Designing a nanobody against an integrase

The target is an integrase, or possibly just one domain of it. The site is a mostly helical surface, rich in hydrophobic and aromatic side chains and bordered by loops. The binder is a nanobody of 118 residues.

Target sequence: MSAPSFSPAMLQLFLYARCVAAHARTPRLKFQTAAEREKTRLRKLACVTVNQMHSAWMGRLPTPEPRARLWAVLGHFPSDFGVVLTHGGQEHG

Starting nanobody: QVQLQESGGGLVQAGGSLRLSCAASGYTSGIIVTGWYRQAPGKEREFVAAIASSGNPLYADSVKGRFTISRDNAKNTVYLQMNSLKPEDTAVYYCAAIRLRGRLTAYWGQGTQVTVSS

Folding the sequences together gives this model.
Amino acid sequence: MSAPSFSPAMLQLFLYARCVAAHARTPRLKFQTAAEREKTRLRKLACVTVNQMHSAWMGRLPTPEPRARLWAVLGHFPSDFGVVLTHGGQEHG
Amino acid sequence: QVQLQESGGGLVQAGGSLRLSCAASGYTSGIIVTGWYRQAPGKEREFVAAIASSGNPLYADSVKGRFTISRDNAKNTVYLQMNSLKPEDTAVYYCAAIRLRGRLTAYWGQGTQVTVSS
């Protein structure tokens, strides 16, 4: 099982979190406005289509190439997600 | 380091209700999103609901109107109230959280089983 960290579900969660962080920097805007601006910015940087971004937002982008481009724009590589597969309840100590 | 502990799963008849809890412990400062995903046997993990630290919720279309996500900041706990349950809601429900410290890091809980009998 290679790179399950690149799953559509995980990408969806990170996209939502990125929009939450963007809204925190622009609190006068409504969340929906800040989120649409950030989604548009990320879409253009990743060179994905409107439909591909929508699919990513819904957690259902099956095509690995645009999914990898979105992950790269978010600054994440396979090693970054090895921690997620260990999940919080598994730490020893 | 964030630990997530789910609770509240079980067996319930169709039309019934359950309330799931996700308690976060450890370095919980900086968690900006907490949510729920679910996975039925043989299917991919799918989004159910999430809530921002600001209180803004997001729901999958399949659960809107039936499920409500909420949070209690004092307890570092997020709740999923599931009403009008259907057999199709049967799955393992996973809590997930995103923490922002320079960069975004994801954490998952161990999962709690929800079984809805017809």
């Amino acid at each position: 099982m290679s790179a399950p960290s690149f799953s559509p579900a995980m990408l969806q969660l990170f996209l939502y979190a990125r929009c939450v962080a963007a809204h925190a920097r622009t609190p006068r805007l409504k969340f929906q406005t800040a989120a649409e601006r950030e989604k548009t910015r990320l879409r253009k940087l990743a060179c994905v289509t409107v439909n591909q971004m929508h699919s990513a937002w819904m957690g259902r982008l099956p095509t690995p190439e645009p999914r990898a481009r979105l992950w790269a724009v978010l600054g994440h590589f396979p090693s970054d997600f090895g921690v997620v597969l260990t999940h919080g309840g598994q730490e020893h100590g | 380091q964030v630990q997530l502990q789910e609770s509240g799963g079980g067996l319930v008849q169709a039309g019934g209700s359950l309330r799931l809890s996700c308690a976060a412990s450890g370095y919980t400062s900086g968690i900006i999103v907490t949510g729920w995903y679910r996975q039925a046997p043989g299917k991919e993990r799918e989004f159910v609901a999430a809530i921002a630290s600001s209180g803004n919720p997001l729901y999958a279309d399949s659960v809107k109107g039936r499920f409500t996500i909420s949070r209690d900041n004092a307890k570092n706990t997020v709740y999923l109230q599931m009403n009008s349950l259907k057999p199709e809601d049967t799955a393992v429900y996973y809590c997930a959280a995103i923490r922002l410290r320079g960069r975004l890091t994801a954490y998952w809980g161990q999962g709690t089983q929800v079984t809805v009998s017809s």

Every structure and outcome here comes from computational prediction, and none has been measured in the laboratory. Residues are numbered sequentially along each chain, not by an antibody scheme.

At the start, the nanobody's CDR1 lies against the target's Tyr16, Ala17 and Val20, CDR2 against Tyr16, Val20 and Phe31, and CDR3 mainly against Leu13, Phe14 and Ala17. Framework residues meet the target from Ala9 to Leu13. Each step makes one or more replacements in the current lead, the best design so far, and is judged against it.

Step 1. A52N + L58V alters CDR2, where Ala52 rests on the target's Val20 and Leu58 on its Tyr16. Predicted binding is about the same, so the starting design remains the current lead. In a shifted pose, Asn52 still meets Val20 and adds a backbone hydrogen bond to Tyr16, Val58 touches Tyr16 and Trp57, and the nanobody's Phe47 reaches Met58. Extra contacts evidently need not add up to a better design.

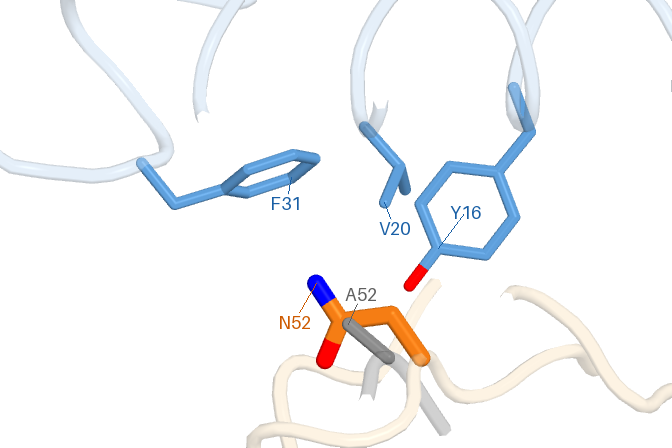
A52N near the target's Tyr16, Val20 and Phe31, with the old side chain gray, the new one orange and target residues blue. Dashes in these pictures mark polar contacts in a single prediction; a bond that most other predictions lack is treated as absent in the text.

Step 2. S54G + L58K + R101L changes Leu58, which lies on the target's Tyr16, along with Ser54 in CDR2 and Arg101 in CDR3, neither in steady contact. Predicted binding is stronger, and this becomes the current lead. Lys58 packs against Tyr16 and Trp57 and hydrogen-bonds to the Trp57 backbone. The pose moves, and the nanobody's Ala52 gains a backbone hydrogen bond to Tyr16. Lysine plausibly suits this spot because its hydrocarbon stem can lie on aromatic rings while its amino tip donates a hydrogen bond. Gly54 and Leu101 make no steady contact, but may still share the credit.

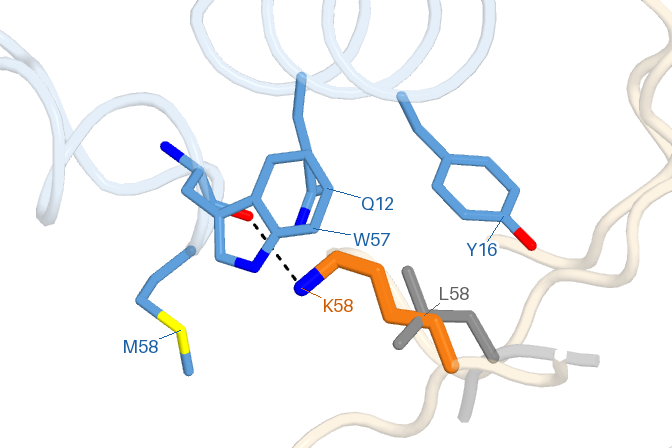
L58K with the target's Gln12, Tyr16, Trp57 and Met58.

Step 3. A52P + L100A replaces Ala52, which meets the target's Tyr16 and Val20, and CDR3's Leu100, which grazes Ala21. The pair is predicted to be harmful and is dropped. Pro52 keeps Val20 but loses the backbone hydrogen bond, and Ala100 has no steady partner. As the nanobody shifts, its Asn56 leaves Phe31, while Arg103 and Leu104 form hydrogen bonds to the target's His76. Proline's rigid ring may distort CDR2, though the loss of Leu100 could also matter.

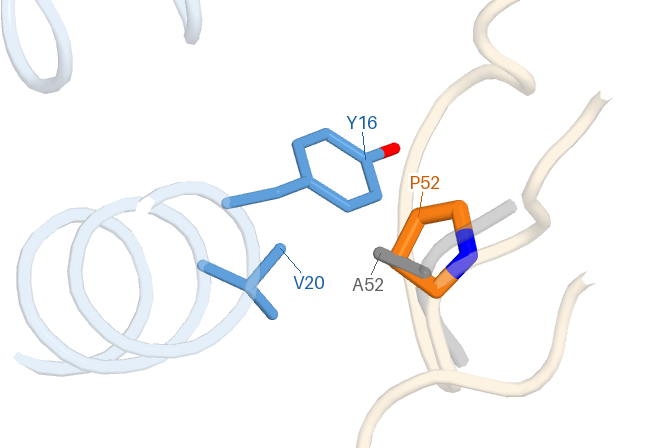
A52P beside the target's Tyr16 and Val20.

Step 4. N56H acts on a CDR2 residue that touches the target's Phe31 and makes a backbone hydrogen bond to Tyr16. It is predicted to be harmless but no improvement, so Asn56 stays. Histidine preserves both interactions, although the pose adjusts and framework Tyr37 loses its hydrogen bond to the target's Gln12. Either polar side chain seems able to fill this role.

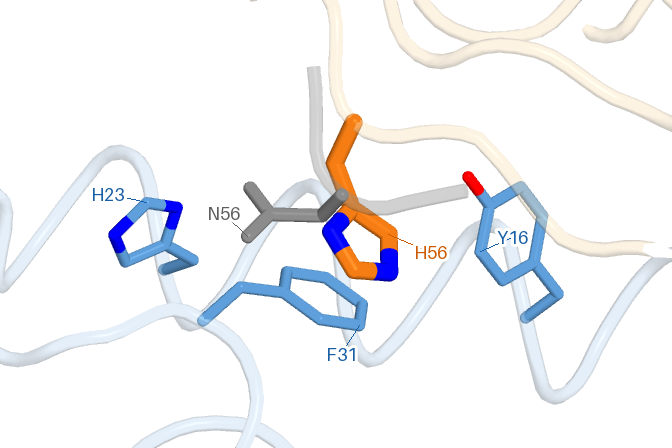
N56H among the target's Tyr16, His23 and Phe31.

Step 5. A96L + T105Y enlarges two CDR3 residues: Ala96, which brushes the target's Leu13, and Thr105, which brushes Phe14. The result is a predicted loss, and the current lead stands. Leu96 now packs against Leu13 and Tyr105 against the target's Gly82, in an altered pose. The added bulk may push the nanobody out of its better fit, but neither replacement can be singled out.

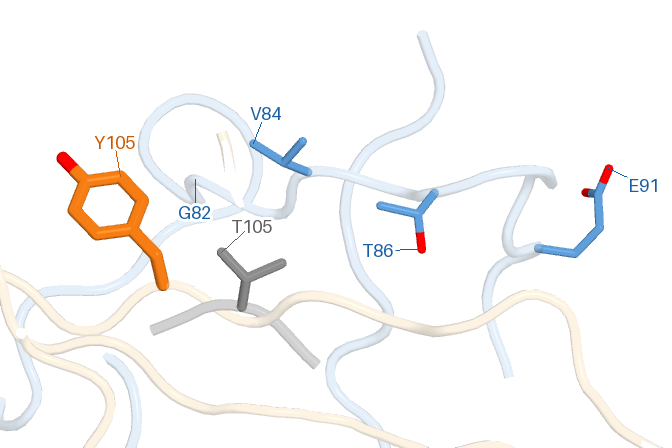
T105Y with the target's Gly82, Val84, Thr86 and Glu91.

Step 6. I32V shortens a CDR1 side chain that sits on the target's Ala17 and Val20. The variant is predicted to bind more weakly and is set aside. Val32 hardly reaches either partner. Valine is just one carbon smaller than isoleucine, so this hydrophobic patch appears to need the full reach of the longer residue.

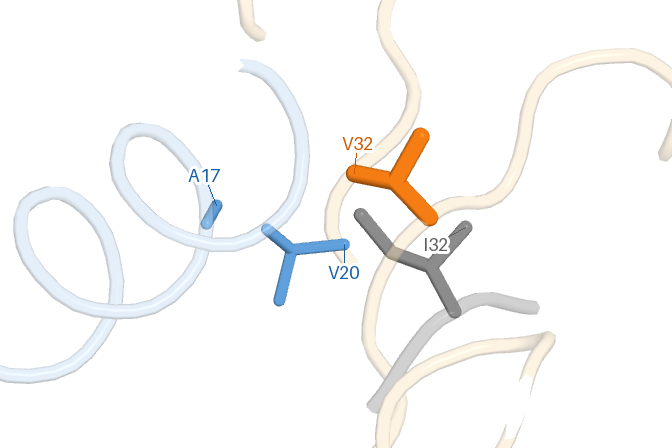
I32V opposite the target's Ala17 and Val20.

Step 7. I98L + L104V + Y107H reworks CDR3. Ile98 lies across the target's Leu13, Phe14 and Ala17, Leu104 rests on Phe14, and Tyr107 has no steady contact. Predicted binding is far weaker, and none of the three is kept. The variant has no reliable modelled placement, so its contacts cannot be read. Reshaping both aliphatic residues around Phe14 may spoil a close fit, though His107 cannot be excluded as a cause.

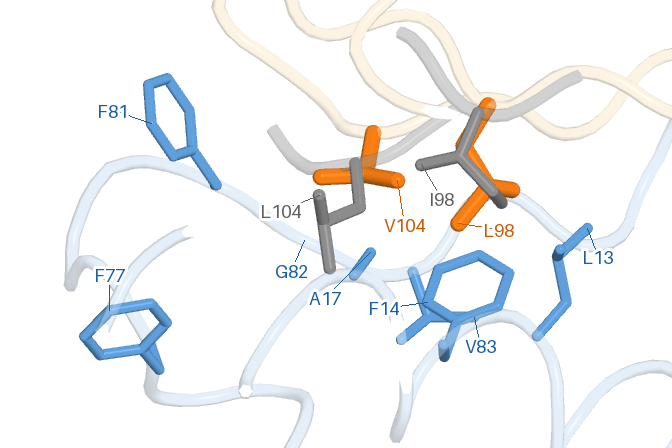
L104V and I98L with target residues including Leu13, Phe14, Ala17 and Phe81.

Step 8. T105I + A106S involves CDR3's Thr105, in marginal contact with the target's Phe14, and Ala106, which packs against Met10 and Phe14. This brings a predicted gain, and both replacements enter the current lead. Ile105 has no steady contact, and Ser106 retains only Phe14. With the pose shifted, framework Trp108 reaches the target's Leu13, while Tyr37 loses its hydrogen bond to the Ala9 backbone. Better seating of Trp108 might contribute, but the contacts do not clearly explain the gain.

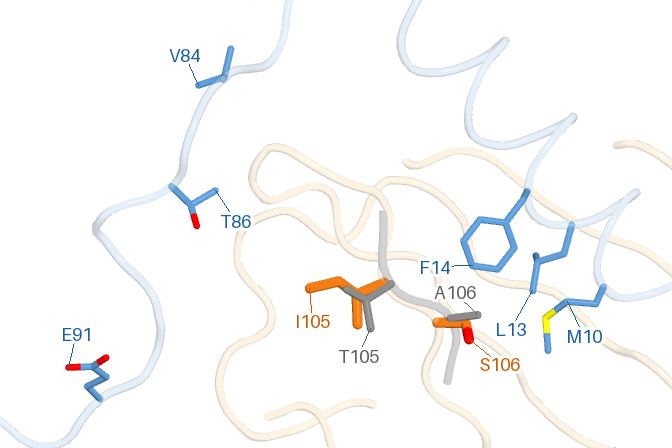
A106S and T105I with target residues including Met10, Leu13, Phe14 and Val84.

Step 9. K58D reverses the charge of the CDR2 lysine that lies on the target's Tyr16 and Trp57 and bonds to the Trp57 backbone. A large predicted loss follows, so Lys58 is retained. Asp58 makes a hydrogen bond to Trp57 but packs against neither ring. The nanobody moves, bringing its Arg45 to Ala9 and its Phe47 to Met58. Leucine, valine and lysine all offer hydrocarbon surface to Tyr16, which the short, negatively charged aspartate probably cannot supply.

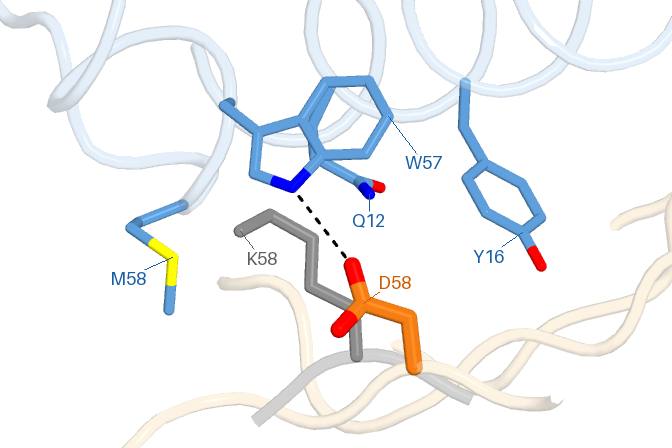
K58D with the target's Gln12, Tyr16, Trp57 and Met58.

Step 10. A52V adds two methyl groups to the CDR2 alanine that touches the target's Val20 and bonds through its backbone to Tyr16. The variant is predicted to bind much more weakly and is discarded. No dependable pose emerges. Size alone is an unlikely reason, since asparagine was tolerated in step 1. Valine branches right beside the backbone, where there may be little room.

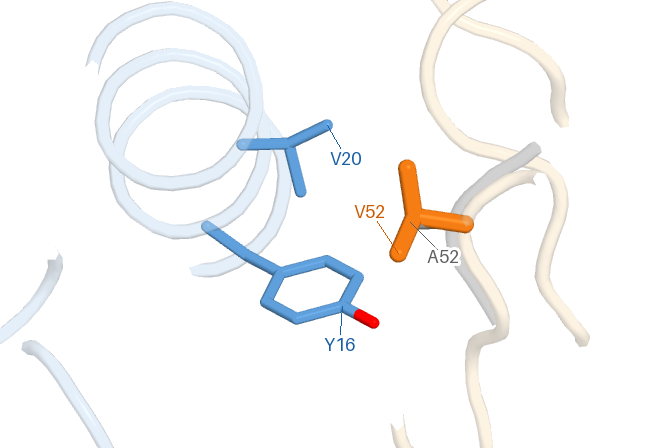
A52V near the target's Tyr16 and Val20, with the variant laid onto the earlier design's pose.

Step 11. A52L puts a longer side chain in place of that same alanine, next to the target's Tyr16 and Val20. Predicted binding is essentially unchanged, and the current lead keeps Ala52. Leu52 packs against Tyr16, Val20 and Phe31, the nanobody's Phe47 reaches Tyr16, and its Tyr37 regains the bond to Ala9. In exchange, the backbone hydrogen bonds from positions 52 and 56 disappear, Asn56 leaves Phe31 and Val33 leaves Val20. Gains and losses seem to cancel. Like asparagine, leucine branches one carbon farther out than valine, which may be why it fits.

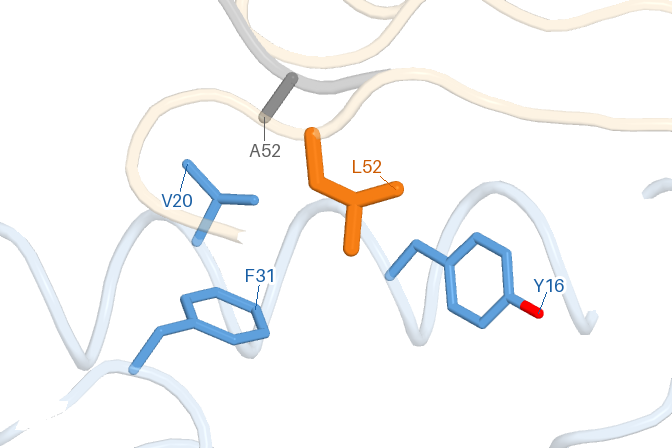
A52L among the target's Tyr16, Val20 and Phe31.

Step 12. I32V + G55Q changes Ile32, on the target's Ala17 and Val20, together with CDR2's Gly55, which skims Tyr16. The combination is predicted to be very harmful and is not adopted. Val32 again scarcely meets its partners. Gln55 reaches Phe31 in a shifted pose, but the nanobody's Asn56 loses that contact, and both Ala52 and Asn56 lose their backbone hydrogen bonds to Tyr16. The drop exceeds that for I32V alone in an earlier lead, suggesting that Gln55 adds harm by disturbing CDR2.

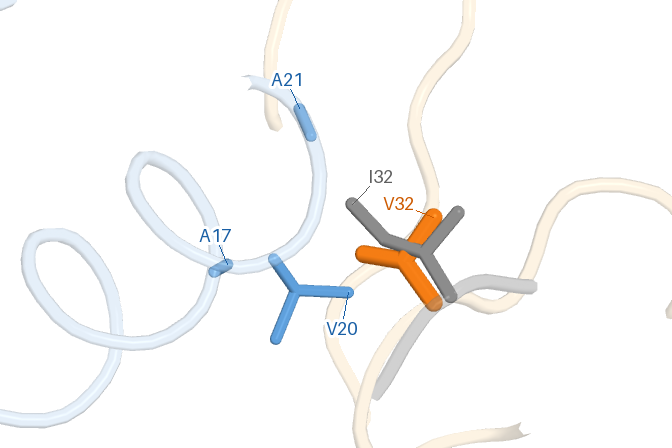
I32V with the target's Ala17, Val20 and Ala21.

Step 13. I51R + I98Y replaces CDR2's Ile51, which only grazes the target's Tyr16, and CDR3's Ile98, seated on Leu13, Phe14 and Ala17. Predicted binding is much weaker, leaving the current lead in place. The model cannot position this variant with confidence. Tyrosine may be too large for the space at 98, or arginine may unsettle position 51, which usually faces into a nanobody's core.

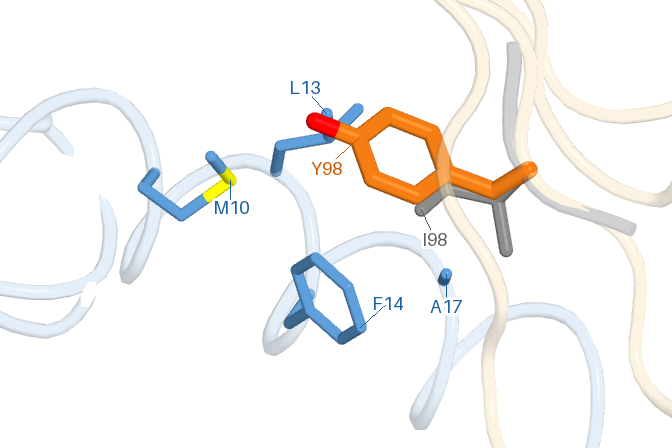
I98Y near the target's Met10, Leu13, Phe14 and Ala17, with the variant laid onto the earlier design's pose.

Step 14. A52Y introduces an aromatic ring where Ala52 meets the target's Tyr16 and Val20. The predicted loss is large, and alanine stays. Tyr52 packs against Val20 and Phe31 but lacks the backbone hydrogen bond. The pose shifts, the nanobody's Asn56 loses Phe31, and its Lys58 loses the bond to the Trp57 backbone. A salt bridge from Arg103 to the target's Asp80 does not compensate. The rigid ring probably displaces CDR2 more than the flexible leucine does.

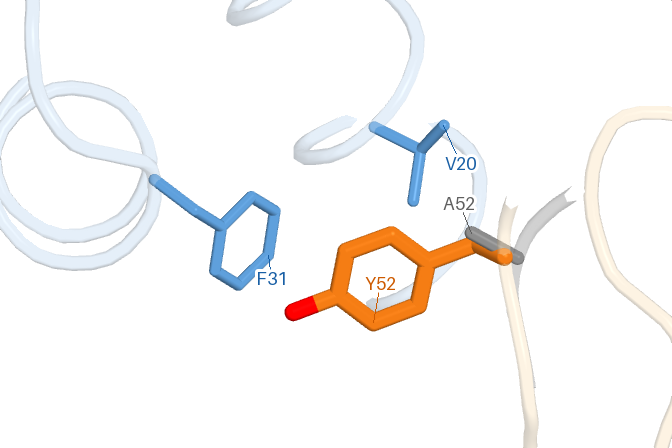
A52Y with the target's Val20 and Phe31, showing the old binder laid onto the new pose.

Step 15. I51P + G55A + Y59H changes three lightly engaged CDR2 residues: Ile51 and Gly55 brush the target's Tyr16, and Tyr59 brushes Met58. This design is predicted to bind far more weakly and is abandoned. It yields no trustworthy pose. Proline can disrupt a strand, and alanine restricts a turn that glycine allows, so the damage may lie in the loop's shape. The individual effects cannot be separated.

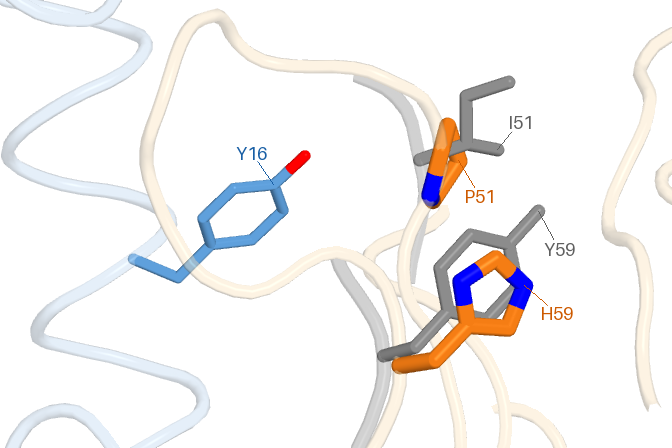
I51P and Y59H near the target's Tyr16, with the variant laid onto the earlier design's pose.

Step 16. P57T removes a CDR2 proline that makes only glancing contact with the target's Tyr16. The replacement is predicted to be helpful and joins the current lead. Thr57 itself touches Tyr16 just as lightly. However, neighboring Asn56 gains a further hydrogen bond to Tyr16, while Ala52 loses its backbone bond. The benefit is probably indirect, with a less constrained backbone letting Asn56 settle more favorably.

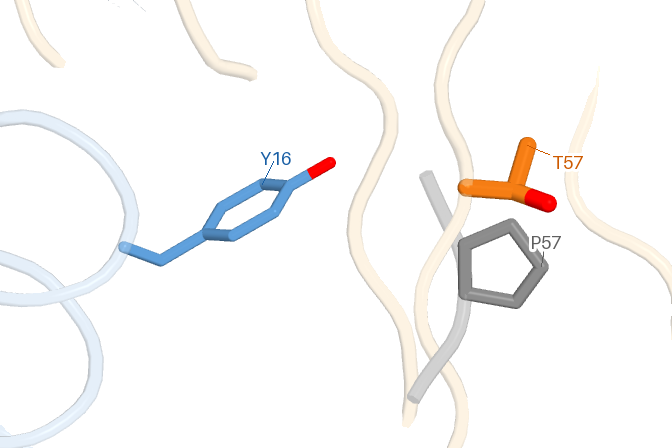
P57T beside the target's Tyr16.

Step 17. S106I swaps CDR3's small Ser106, which rests on the target's Phe14, for a branched hydrophobic residue. Predicted binding is far weaker, so serine remains. Ile106 contacts Met10, Leu13 and Phe14, and the pose changes. Although the chemistry looks well matched, alanine and serine both fit here, which suggests that isoleucine wedges into too small a space.

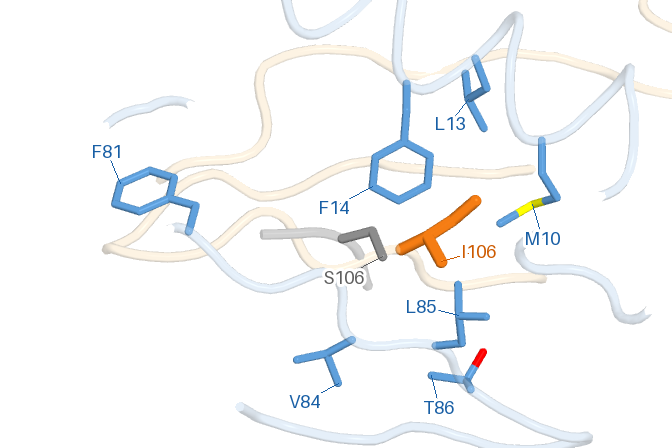
S106I with target residues including Met10, Leu13, Phe14 and Val84.

The best design overall comes from step 16 and carries S54G + P57T + L58K + R101L + T105I + A106S. Its modelled interface is confident, and its predicted binding is far stronger than that of the starting nanobody.

Final nanobody: QVQLQESGGGLVQAGGSLRLSCAASGYTSGIIVTGWYRQAPGKEREFVAAIASGGNTKYADSVKGRFTISRDNAKNTVYLQMNSLKPEDTAVYYCAAIRLLGRLISYWGQGTQVTVSS

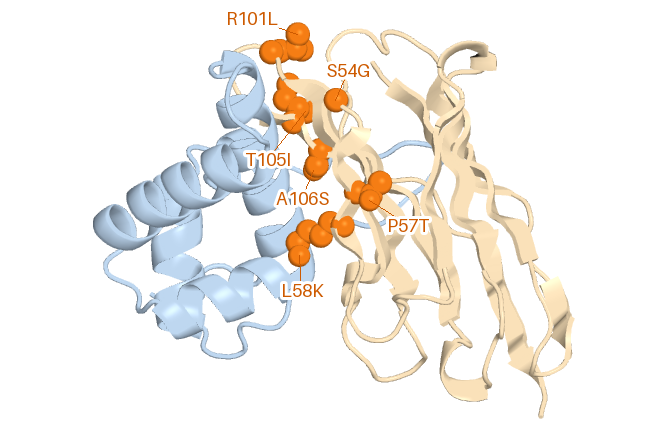
The whole final complex, with the target pale blue, the nanobody pale orange and side chains that differ from the start as orange spheres.

The predictions favor a binder that covers the target's helical face with closely fitted hydrophobic side chains. The nanobody's Ile32 and Val33 cover Ala17 and Val20, with isoleucine preferred to valine at 32. Ile98 and Leu104 gather around Phe14 and Ala17, and are best left alone, although their replacements were tested only in combinations. Position 106 favors a small residue. From the framework, Tyr37, Phe47 and Trp108 supply aromatic contacts to the target between Ala9 and Leu13.

Around the target's Tyr16, the predictions favor a mix of packing and hydrogen bonding. Asparagine or histidine serves at the nanobody's position 56, and threonine is preferred to proline at 57. Lysine suits 58, lying on Tyr16 and Trp57 and bonding to the Trp57 backbone. Alanine is sufficient at 52, where leucine is also tolerated.

The predictions argue against aspartate at 58, valine or tyrosine at 52, and isoleucine at 106. They also suggest caution with proline at 52 and with changes to Ile51 or Gly55, which appear only in combined replacements. On this target, a larger side chain often adds contacts without improving predicted binding, so each replacement should be judged by what happens to its neighbors as well.